# Reshaping a minibinder for isopentenyl-diphosphate isomerase

The target is isopentenyl-diphosphate Delta-isomerase from Pseudomonadota, an enzyme of isoprenoid biosynthesis, and the binder is a 76-residue miniprotein. Nothing here has been measured in a lab: the structures and the effect of every change are computed predictions.

Target sequence: MTNDVVLVDAHDRQIGICDKRAAHLDEGKRHRAFSVHLIDNGGRHLLQCRAAGKMLWPGYWSNACCSHPAPGETILAAASRRLQEELGISASCRFIYSFEYHARFGSIGAEHELCHVLVARSDAVVTPSALEIRSIRWLTRDQISAQLSKSEAQFTPWFRMEWHCLLSEYPSFDMVMAG

Starting binder: MRSDPPDEDVSPRIVLQLAEGLSDKRLLKALIEGAAEAMGFFSPEEYRLFVNGREVTYDELDSLDYPSYEVEIERA

Modelled complex:
């Protein structure tokens, strides 16, 4: 069963294990997590619209994959596994940075994550899981920035934080991935 | 006109673990800007910024020197 999350202290040290759903109720519990930003060889980023059945931020746009390691699983192994499960692809992920955040979704629940931000490059055909993803789009950086400025488009709070970091620290994922 | 999302708050706690060679101040500022934007704030005049329990201005961020940064954002 891969529904457990790893509870962590502020230094990413494991302090427990918690059922995924329970970790997101009320104010949430700080757990280890990751975000994958997926880029094709043309420099387009994959965005997903979260499925209607998602507990938090259903119908919001976000990066390619957000998930968590199972107990005992490394971040990179978990990212590879979830890319296959959610998007039907294999791609090598590279760690860039981590940060902690807390965000509530109304009275329904909250995300409290120590999030590891990863990048991956792939031209593979994506097969999104309908359980996790309502739809996908491949967009250039300029198209994404234009979407973020539109009042009718809704993006997850962690995507906004991570996207601003990408624009300020990594003006092009191609430059980072080409390393 | 921005659309209002469901009743939600963003309360970022930003503890940086950076890959070698990254500037943590630029990353910190970018995270703050993105978090403020997620709360509906698009200029510094719209919010108050607290770092490690102390209210600071956005411009003061460059002069701070802490081993870690816990950030809170409030409507001004």
């Amino acid at each position: 069963m891969t529904n457990d999350v790893v509870l962590v202290d502020a230094h990413d040290r494991q302090i427990g294990i918690c059922d995924k759903r329970a970790a997101h109720l009320d104010e949430g519990k700080r757990h280890r997590a990751f975000s994958v930003h997926l880029i094709d060889n043309g420099g387009r980023h994959l965005l997903q619209c979260r499925a209607a059945g998602k507990m938090l931020w259903p119908g919001y746009w976000s990066n390619a994959c957000c998930s968590h390691p199972a107990p005992g699983e490394t971040i990179l192994a978990a990212a590879s596994r979830r890319l296959q499960e959610e998007l039907g692809i294999s791609a090598s992920c590279r760690f860039i940075y981590s940060f902690e955040y807390h965000a509530r979704f109304g009275s329904i629940g909250a995300e409290h994550e120590l999030c590891h931000v990863l990048v991956a490059r792939s031209d593979a055909v994506v097969t999104p899981s309908a359980l996790e993803i309502r739809s996908i789009r491949w967009l250039t950086r300029d198209q994404i920035s234009a979407q973020l400025s539109k009042s009718e488009a809704q993006f997850t709070p962690w995507f906004r934080m991570e996207w601003h970091c990408l624009l300020s620290e990594y003006p092009s994922f191609d430059m980072v991935m080409a390393g | 006109m921005r659309s209002d999302p469901p009743d939600e708050d963003v309360s970022p706690r930003i503890v940086l673990q950076l890959a070698e060679g990254l500037s943590d101040k630029r990353l910190l500022k970018a995270l703050i800007e993105g978090a403020a934007e997620a709360m509906g704030f698009f200029s510094p005049e719209e919010y108050r910024l607290f770092v490690n329990g102390r209210e600071v201005t956005y411009d003061e961020l460059d002069s701070l020197d802490y081993p870690s940064y816990e950030v809170e954002i409030e409507r001004a």

The starting design lays its opening loop and first strand along a target strand, making backbone hydrogen bonds between the target's Ser98 and Arg104. Its first helix lies alongside, where binder Leu31 and Ala35 meet the target's Met161. Two salt bridges flank this greasy patch: binder Arg26 to target Glu169, and binder Glu37 to target Arg160.

Each variant is compared with the parent, the best design up to that point. Swaps always refer to the binder.

## 1. L31V and A38E

This pair of helix swaps is predicted to weaken binding sharply, and the starting design remains the parent.

In the parent, Leu31 nestles among the target's Phe99, Met161 and Cys165, while Ala38 rests against target Pro157. The variant has no reliable docked structure to inspect. Valine may be too short for the hydrophobic patch, or glutamate too large and charged to sit beside the proline.

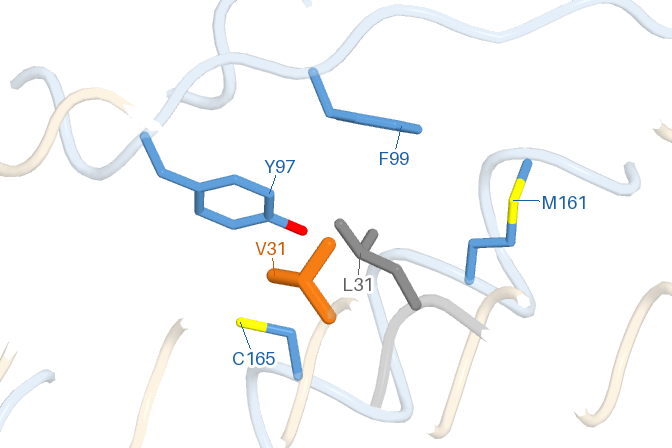
L31V near target Tyr97, Phe99, Met161 and Cys165, with the old side chain in gray, the new one in orange and target residues in blue. Only one of the repeated predictions is pictured each time, with dashes for its possible hydrogen bonds; the text counts only contacts that most of the models share.

## 2. P12L, V15Y, A30S and E37L

Together, these swaps are predicted to weaken binding, so none is kept.

The binder shifts and finds new partners. Its loop residue Leu12 reaches target Tyr101 and Met161, and strand position 15 trades target Glu100 for His11. In the helix, Ser30 gives up target His164 but hydrogen-bonds to Glu169. Leu37, however, cannot make glutamate's salt bridge to target Arg160 or its hydrogen bond to His164. That loss may outweigh the gains, though the four swaps cannot be separated.

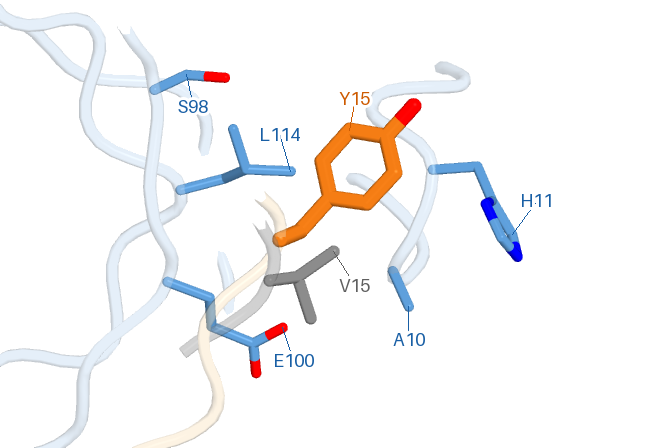
V15Y with target Ala10, His11, Ser98, Glu100 and Leu114.

## 3. P12N, V15T, Q17S and A19K

With this set, binding is predicted to strengthen greatly, and the variant becomes the parent.

The binder's strand slides into a new register. Position 17 used to pair with the backbone of target Ser98. Now Thr15 pairs with target His102, Ser17 with Glu100, and Lys19 with Ser98. Asn12 has no lasting partner.

Where Ala19 only grazed the target, lysine stretches across its Ser98, Phe99 and Glu100, forms a salt bridge with Glu100 and hydrogen-bonds to the backbone of its Ala10. Binder Arg13 also escapes an unfavorable closeness to target Arg30. Lysine's long, positively tipped chain looks well suited here, but the gain belongs to the whole set.

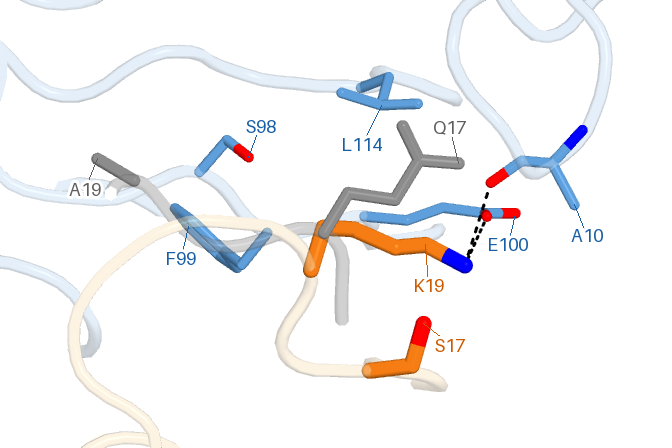
Q17S and A19K with target Ala10, Ser98, Phe99, Glu100 and Leu114, the old binder overlaid on the new pose.

## 4. E37R

Reversing this one charge is predicted to weaken binding severely. The parent keeps its glutamate.

From the binder's helix, Glu37 forms a salt bridge with target Arg160 and a hydrogen bond with His164. With arginine there, the model cannot place the binder convincingly. The likely reason is that an attraction to Arg160 has become a repulsion.

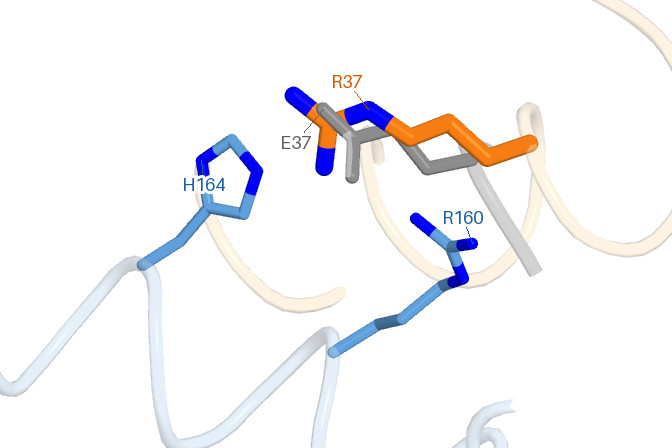
E37R beside target Arg160 and His164, the variant overlaid on the parent's pose.

## 5. T15V and E33R

Predicted binding weakens with these two swaps, and both are dropped.

Strand position 15 keeps its backbone hydrogen bond to target His102, as one would expect of a bond that needs no side chain. In the helix, Arg33 still touches target His164 but lacks the hydrogen bond that Glu33 made. Extra positive charge near target Arg160 may hurt, as might losing threonine's hydroxyl. New contacts from binder Leu16 to target Met161 and binder Phe42 to target Ser151 do not compensate.

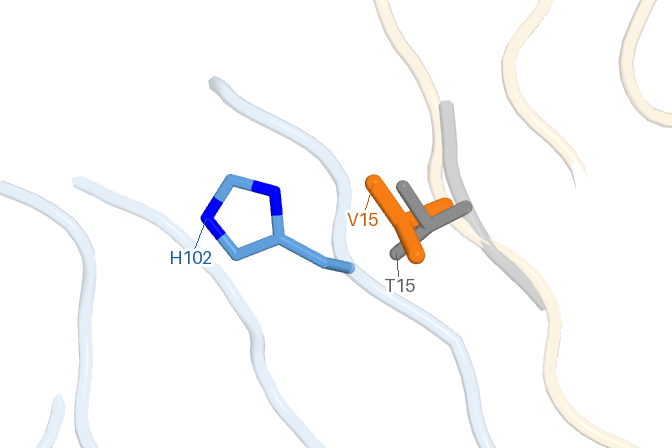
T15V opposite target His102.

## 6. E20K, D24E, A35I and F42V

This combination is predicted to weaken binding by a wide margin, leaving the parent unchanged.

In the parent, strand residue Glu20 bonds through its backbone to target Ser98 and touches Phe95, while helix residue Ala35 sits against target Met161. In the loops, Asp24 lies near the like-charged target Glu169, and Phe42 only brushes target Leu148. The variant yields no trustworthy complex. Isoleucine could crowd Met161, or reversing the charge at 20 could unsettle the strand's end.

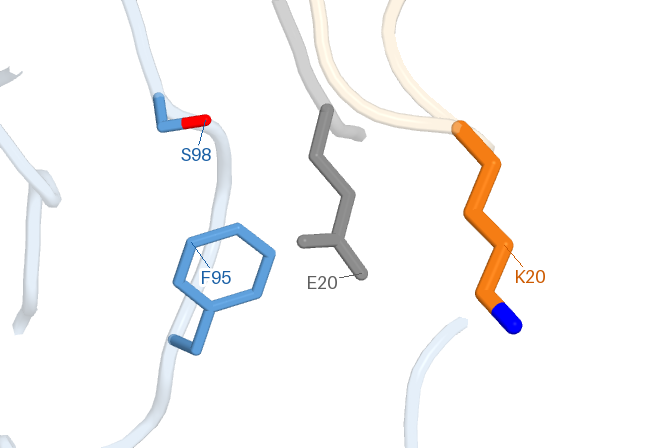
E20K near target Phe95 and Ser98, the variant overlaid on the parent's pose.

## 7. L27F

Phenylalanine at this helix position is predicted to strengthen binding, making this the new parent.

Leu27 touched the target's Tyr97 and Cys165. Phe27 keeps Cys165 and lies against Ser168 and Glu169, so the broad ring plausibly covers more of the target helix. Binder Leu22 takes over the contact with Tyr97, and binder Lys19 reaches target Leu114. The binder's Glu33 lets go of target His164 despite the overall gain, which suggests that this hydrogen bond is dispensable.

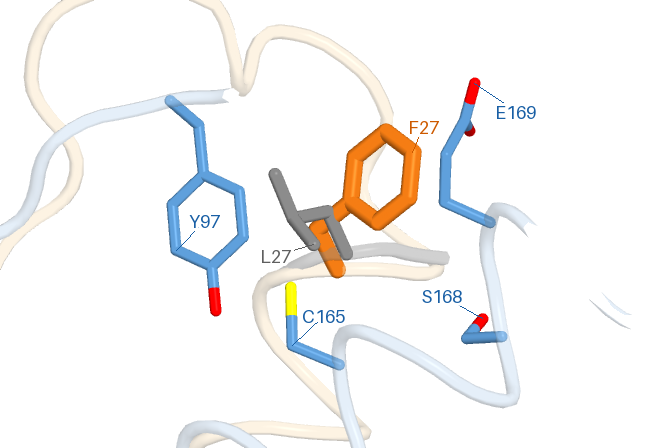
L27F with target Tyr97, Cys165, Ser168 and Glu169.

## 8. D9L, R26K, E37Q and A38L

These four swaps are predicted to weaken binding substantially and go no further.

No dependable pose emerges, so the clues come from the parent. Glutamine at 37 removes the charge that pairs with target Arg160, and leucine at 38 adds bulk where alanine meets target Pro157. Lysine at 26 keeps the charge facing target Glu169 but shortens the reach, while the loop swap at 9 alters a contact with target Phe105. The changes at 37 and 38 are reasonable suspects, though neither is isolated.

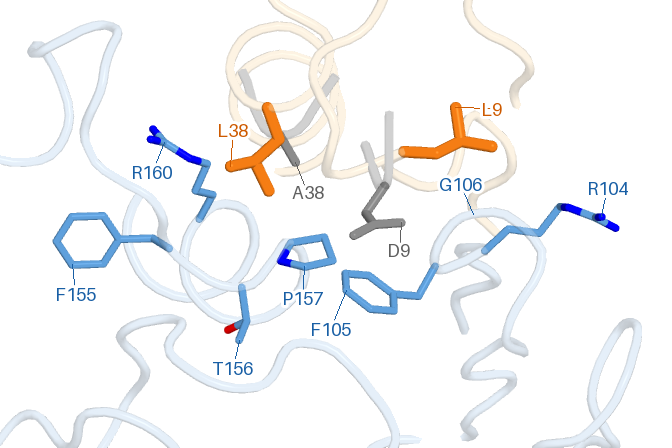
D9L and A38L with target Arg104, Phe105, Gly106, Pro157 and Arg160, the variant overlaid on the parent's pose.

## 9. D4L and D9G

Predicted binding is essentially unchanged by these loop swaps, and the parent stays.

Position 4 has no consistent target partner as either aspartate or leucine. Gly9 loses aspartate's contact with target Phe105, but its backbone hydrogen-bonds to target Trp57, and binder Glu8 picks up Phe105. The loop seems able to trade one modest contact for another.

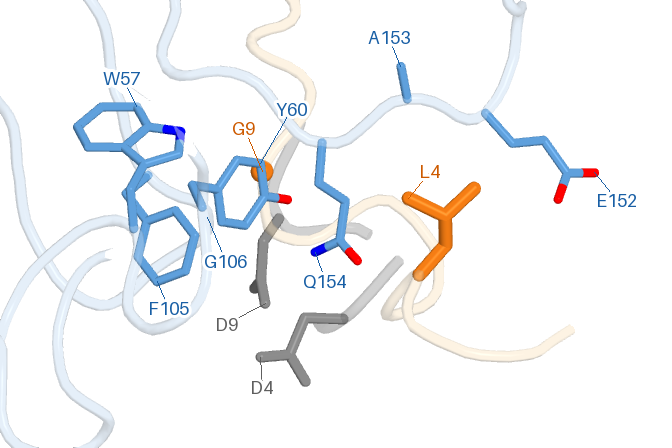
D4L and D9G with target Trp57, Tyr60, Phe105, Gly106 and Glu152.

## 10. K19E

This single strand swap is predicted to weaken binding dramatically, so lysine is retained.

Glu19 manages a hydrogen bond to target Ser98 but loses the salt bridge to Glu100, the bond to Ala10 and lysine's broad side-chain contact. The binder shifts, and its neighboring Glu20 comes away from target Ser98 and Phe95. A negative charge facing target Glu100 probably pushes the strand out of place. Because the swap comes alone, it is good evidence that position 19 matters.

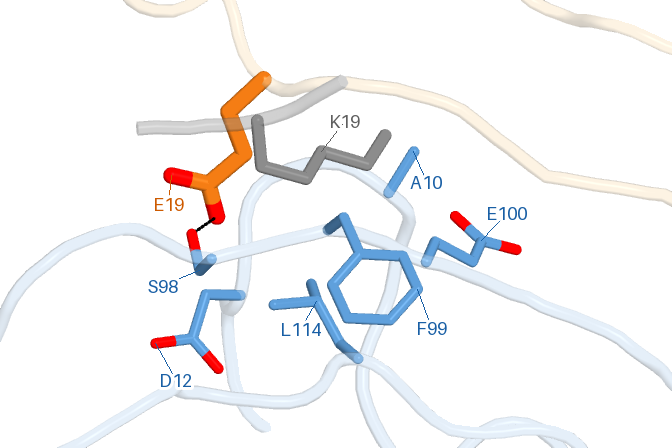
K19E with target Ala10, Asp12, Ser98, Phe99, Glu100 and Leu114.

## 11. L16A and L31M

The pair is predicted to strengthen binding, and both swaps pass into the new parent.

On the strand, Ala16 still touches target Tyr101 despite its smaller size. On the helix, Met31 keeps target Phe99 and Met161 but leaves Cys165. Binder Leu18 gains target Tyr97 and binder Leu22 gains Ile96, while binder Glu20 loses Phe95. A smaller residue and a more flexible one may let strand and helix settle together more comfortably, but neither can be credited alone.

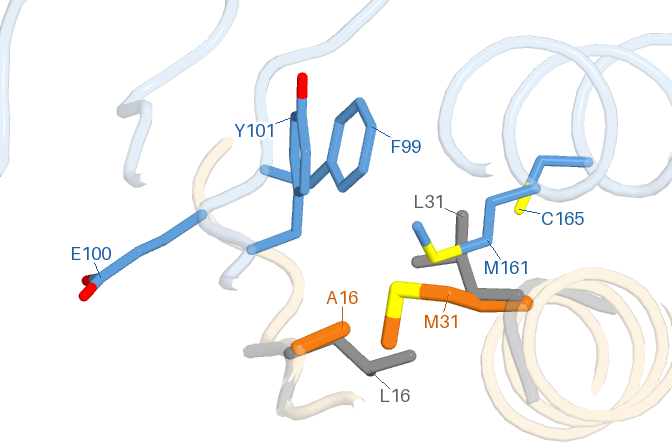
L16A and L31M with target Phe99, Glu100, Tyr101, Met161 and Cys165.

## 12. P6E, E20D, M31L and E37R

Binding is predicted to weaken steeply with this group, which is set aside.

The model finds no credible arrangement. E37R again puts positive charge opposite target Arg160, and its effect in variant 4 suggests it could explain this result by itself. The other swaps replace the loop proline touching target Phe105, shorten the strand residue beside target Ser98, and restore a leucine that earlier parents tolerated against target Phe99 and Met161.

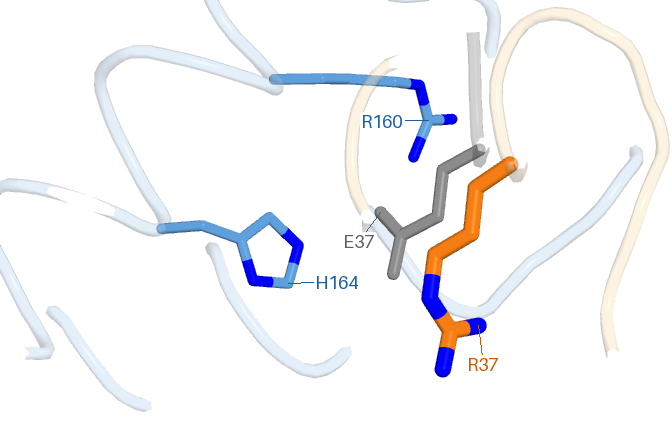
E37R near target Arg160 and His164, the variant overlaid on the parent's pose.

## 13. E20A

Trimming this glutamate to alanine is predicted to weaken binding heavily. Glu20 stays.

Position 20 loses its hydrogen bonds to target Ser98, and binder Lys19 separates from Ser98 and Phe99, so the end of the strand appears to peel away. The contacts do not explain why, since Glu20 bonded through its backbone, which alanine shares. Its side chain may help hold the local shape.

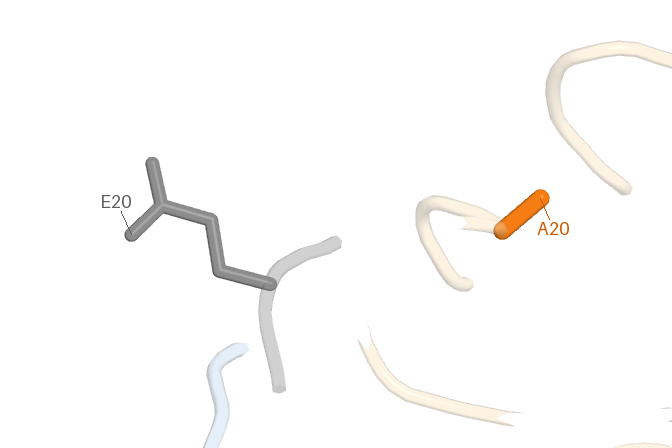
E20A with the old binder overlaid on the new pose and no target residue close enough to be drawn.

## 14. V10T, A30T, G34T and A35I

A large weakening of binding is predicted for these swaps, and the parent stands.

Val10, in the loop, normally touches target Gly106 and Ser107. The other three positions present very small residues to the target helix: Ala30 to His164 and Cys165, Gly34 lightly to Arg160, Met161 and His164, and Ala35 to Met161. The variant cannot be docked with confidence. Threonine and isoleucine branch close to the backbone, so they could both strain the binder's helix and prop it away from the target.

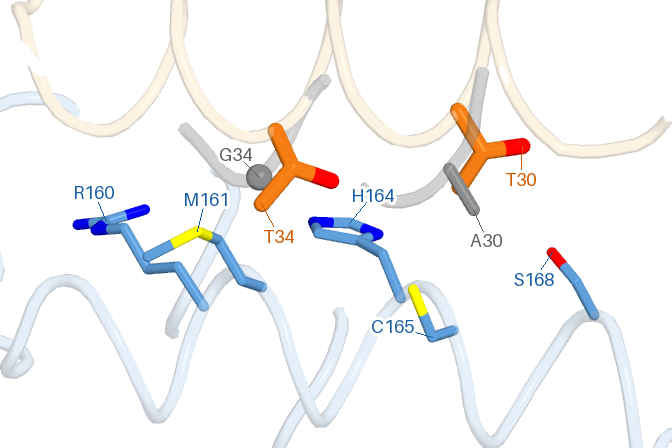
A30T and G34T facing target Arg160, Met161, His164, Cys165 and Ser168.

## 15. I14L, S17G, F27Y and E37L

This variant is predicted to weaken binding drastically and is not carried forward.

With no reliable complex, several causes remain possible. Leu37 forfeits the charge pairing with target Arg160, and glycine may loosen the strand where Ser17 pairs with target Glu100. Leucine reshapes the side chain that Ile14 sets against target Ala103 and Met161, and tyrosine adds a hydroxyl to the ring beside target Ser168 and Glu169.

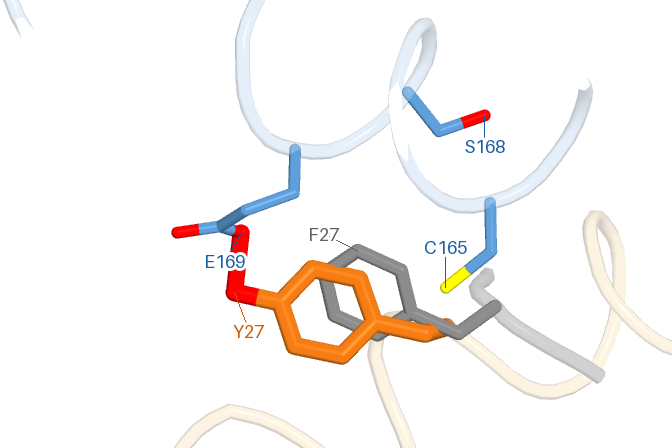
F27Y with target Cys165, Ser168 and Glu169.

## 16. R2K

This conservative swap makes no real difference to predicted binding, so the parent is kept.

Arg2, at the start of the binder's opening loop, touches target Glu152, whereas lysine finds no stable partner. The contact seems to contribute little.

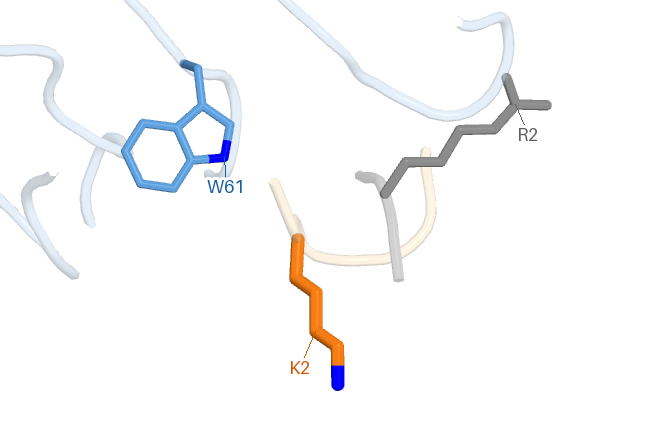
R2K near target Trp61, the old binder overlaid on the new pose.

## The best design

Variant 11 is the best overall, with a confidently modelled interface and much stronger predicted binding than the start. It carries P12N, V15T, L16A, Q17S, A19K, L27F and L31M.

Final binder: MRSDPPDEDVSNRITASLKEGLSDKRFLKAMIEGAAEAMGFFSPEEYRLFVNGREVTYDELDSLDYPSYEVEIERA

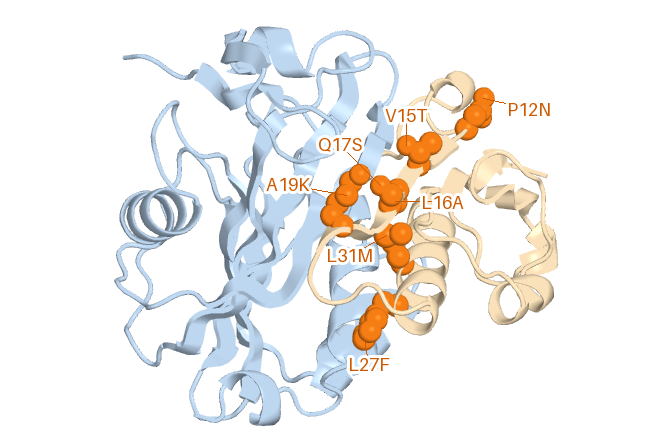
The whole final complex, with the target in pale blue, the binder in pale orange and side chains that differ from the start as orange spheres.

## What this target wants

The predictions favor a binder strand whose positions 15, 17, 19 and 20 pair with the backbone of target His102, Glu100 and Ser98. Position 19 prefers a long, positive side chain that reaches Glu100. Position 20 does best as glutamate, for reasons the contacts leave unclear.

On the binder's helix, the predictions favor a negative charge at 37 facing target Arg160 and His164, and a phenylalanine at 27 against target Ser168 and Glu169. Position 31 suits a long hydrophobic residue over target Phe99 and Met161. Small residues at 30, 34, 35 and 38 look safest, although they were only changed alongside other swaps. Positions 2, 4 and 9 in the opening loop appear forgiving.

The clearest things to avoid are negative charge at 19, alanine at 20 and positive charge at 37. More tentatively, avoid neutralizing position 37 or adding bulk where the two helices lie closest.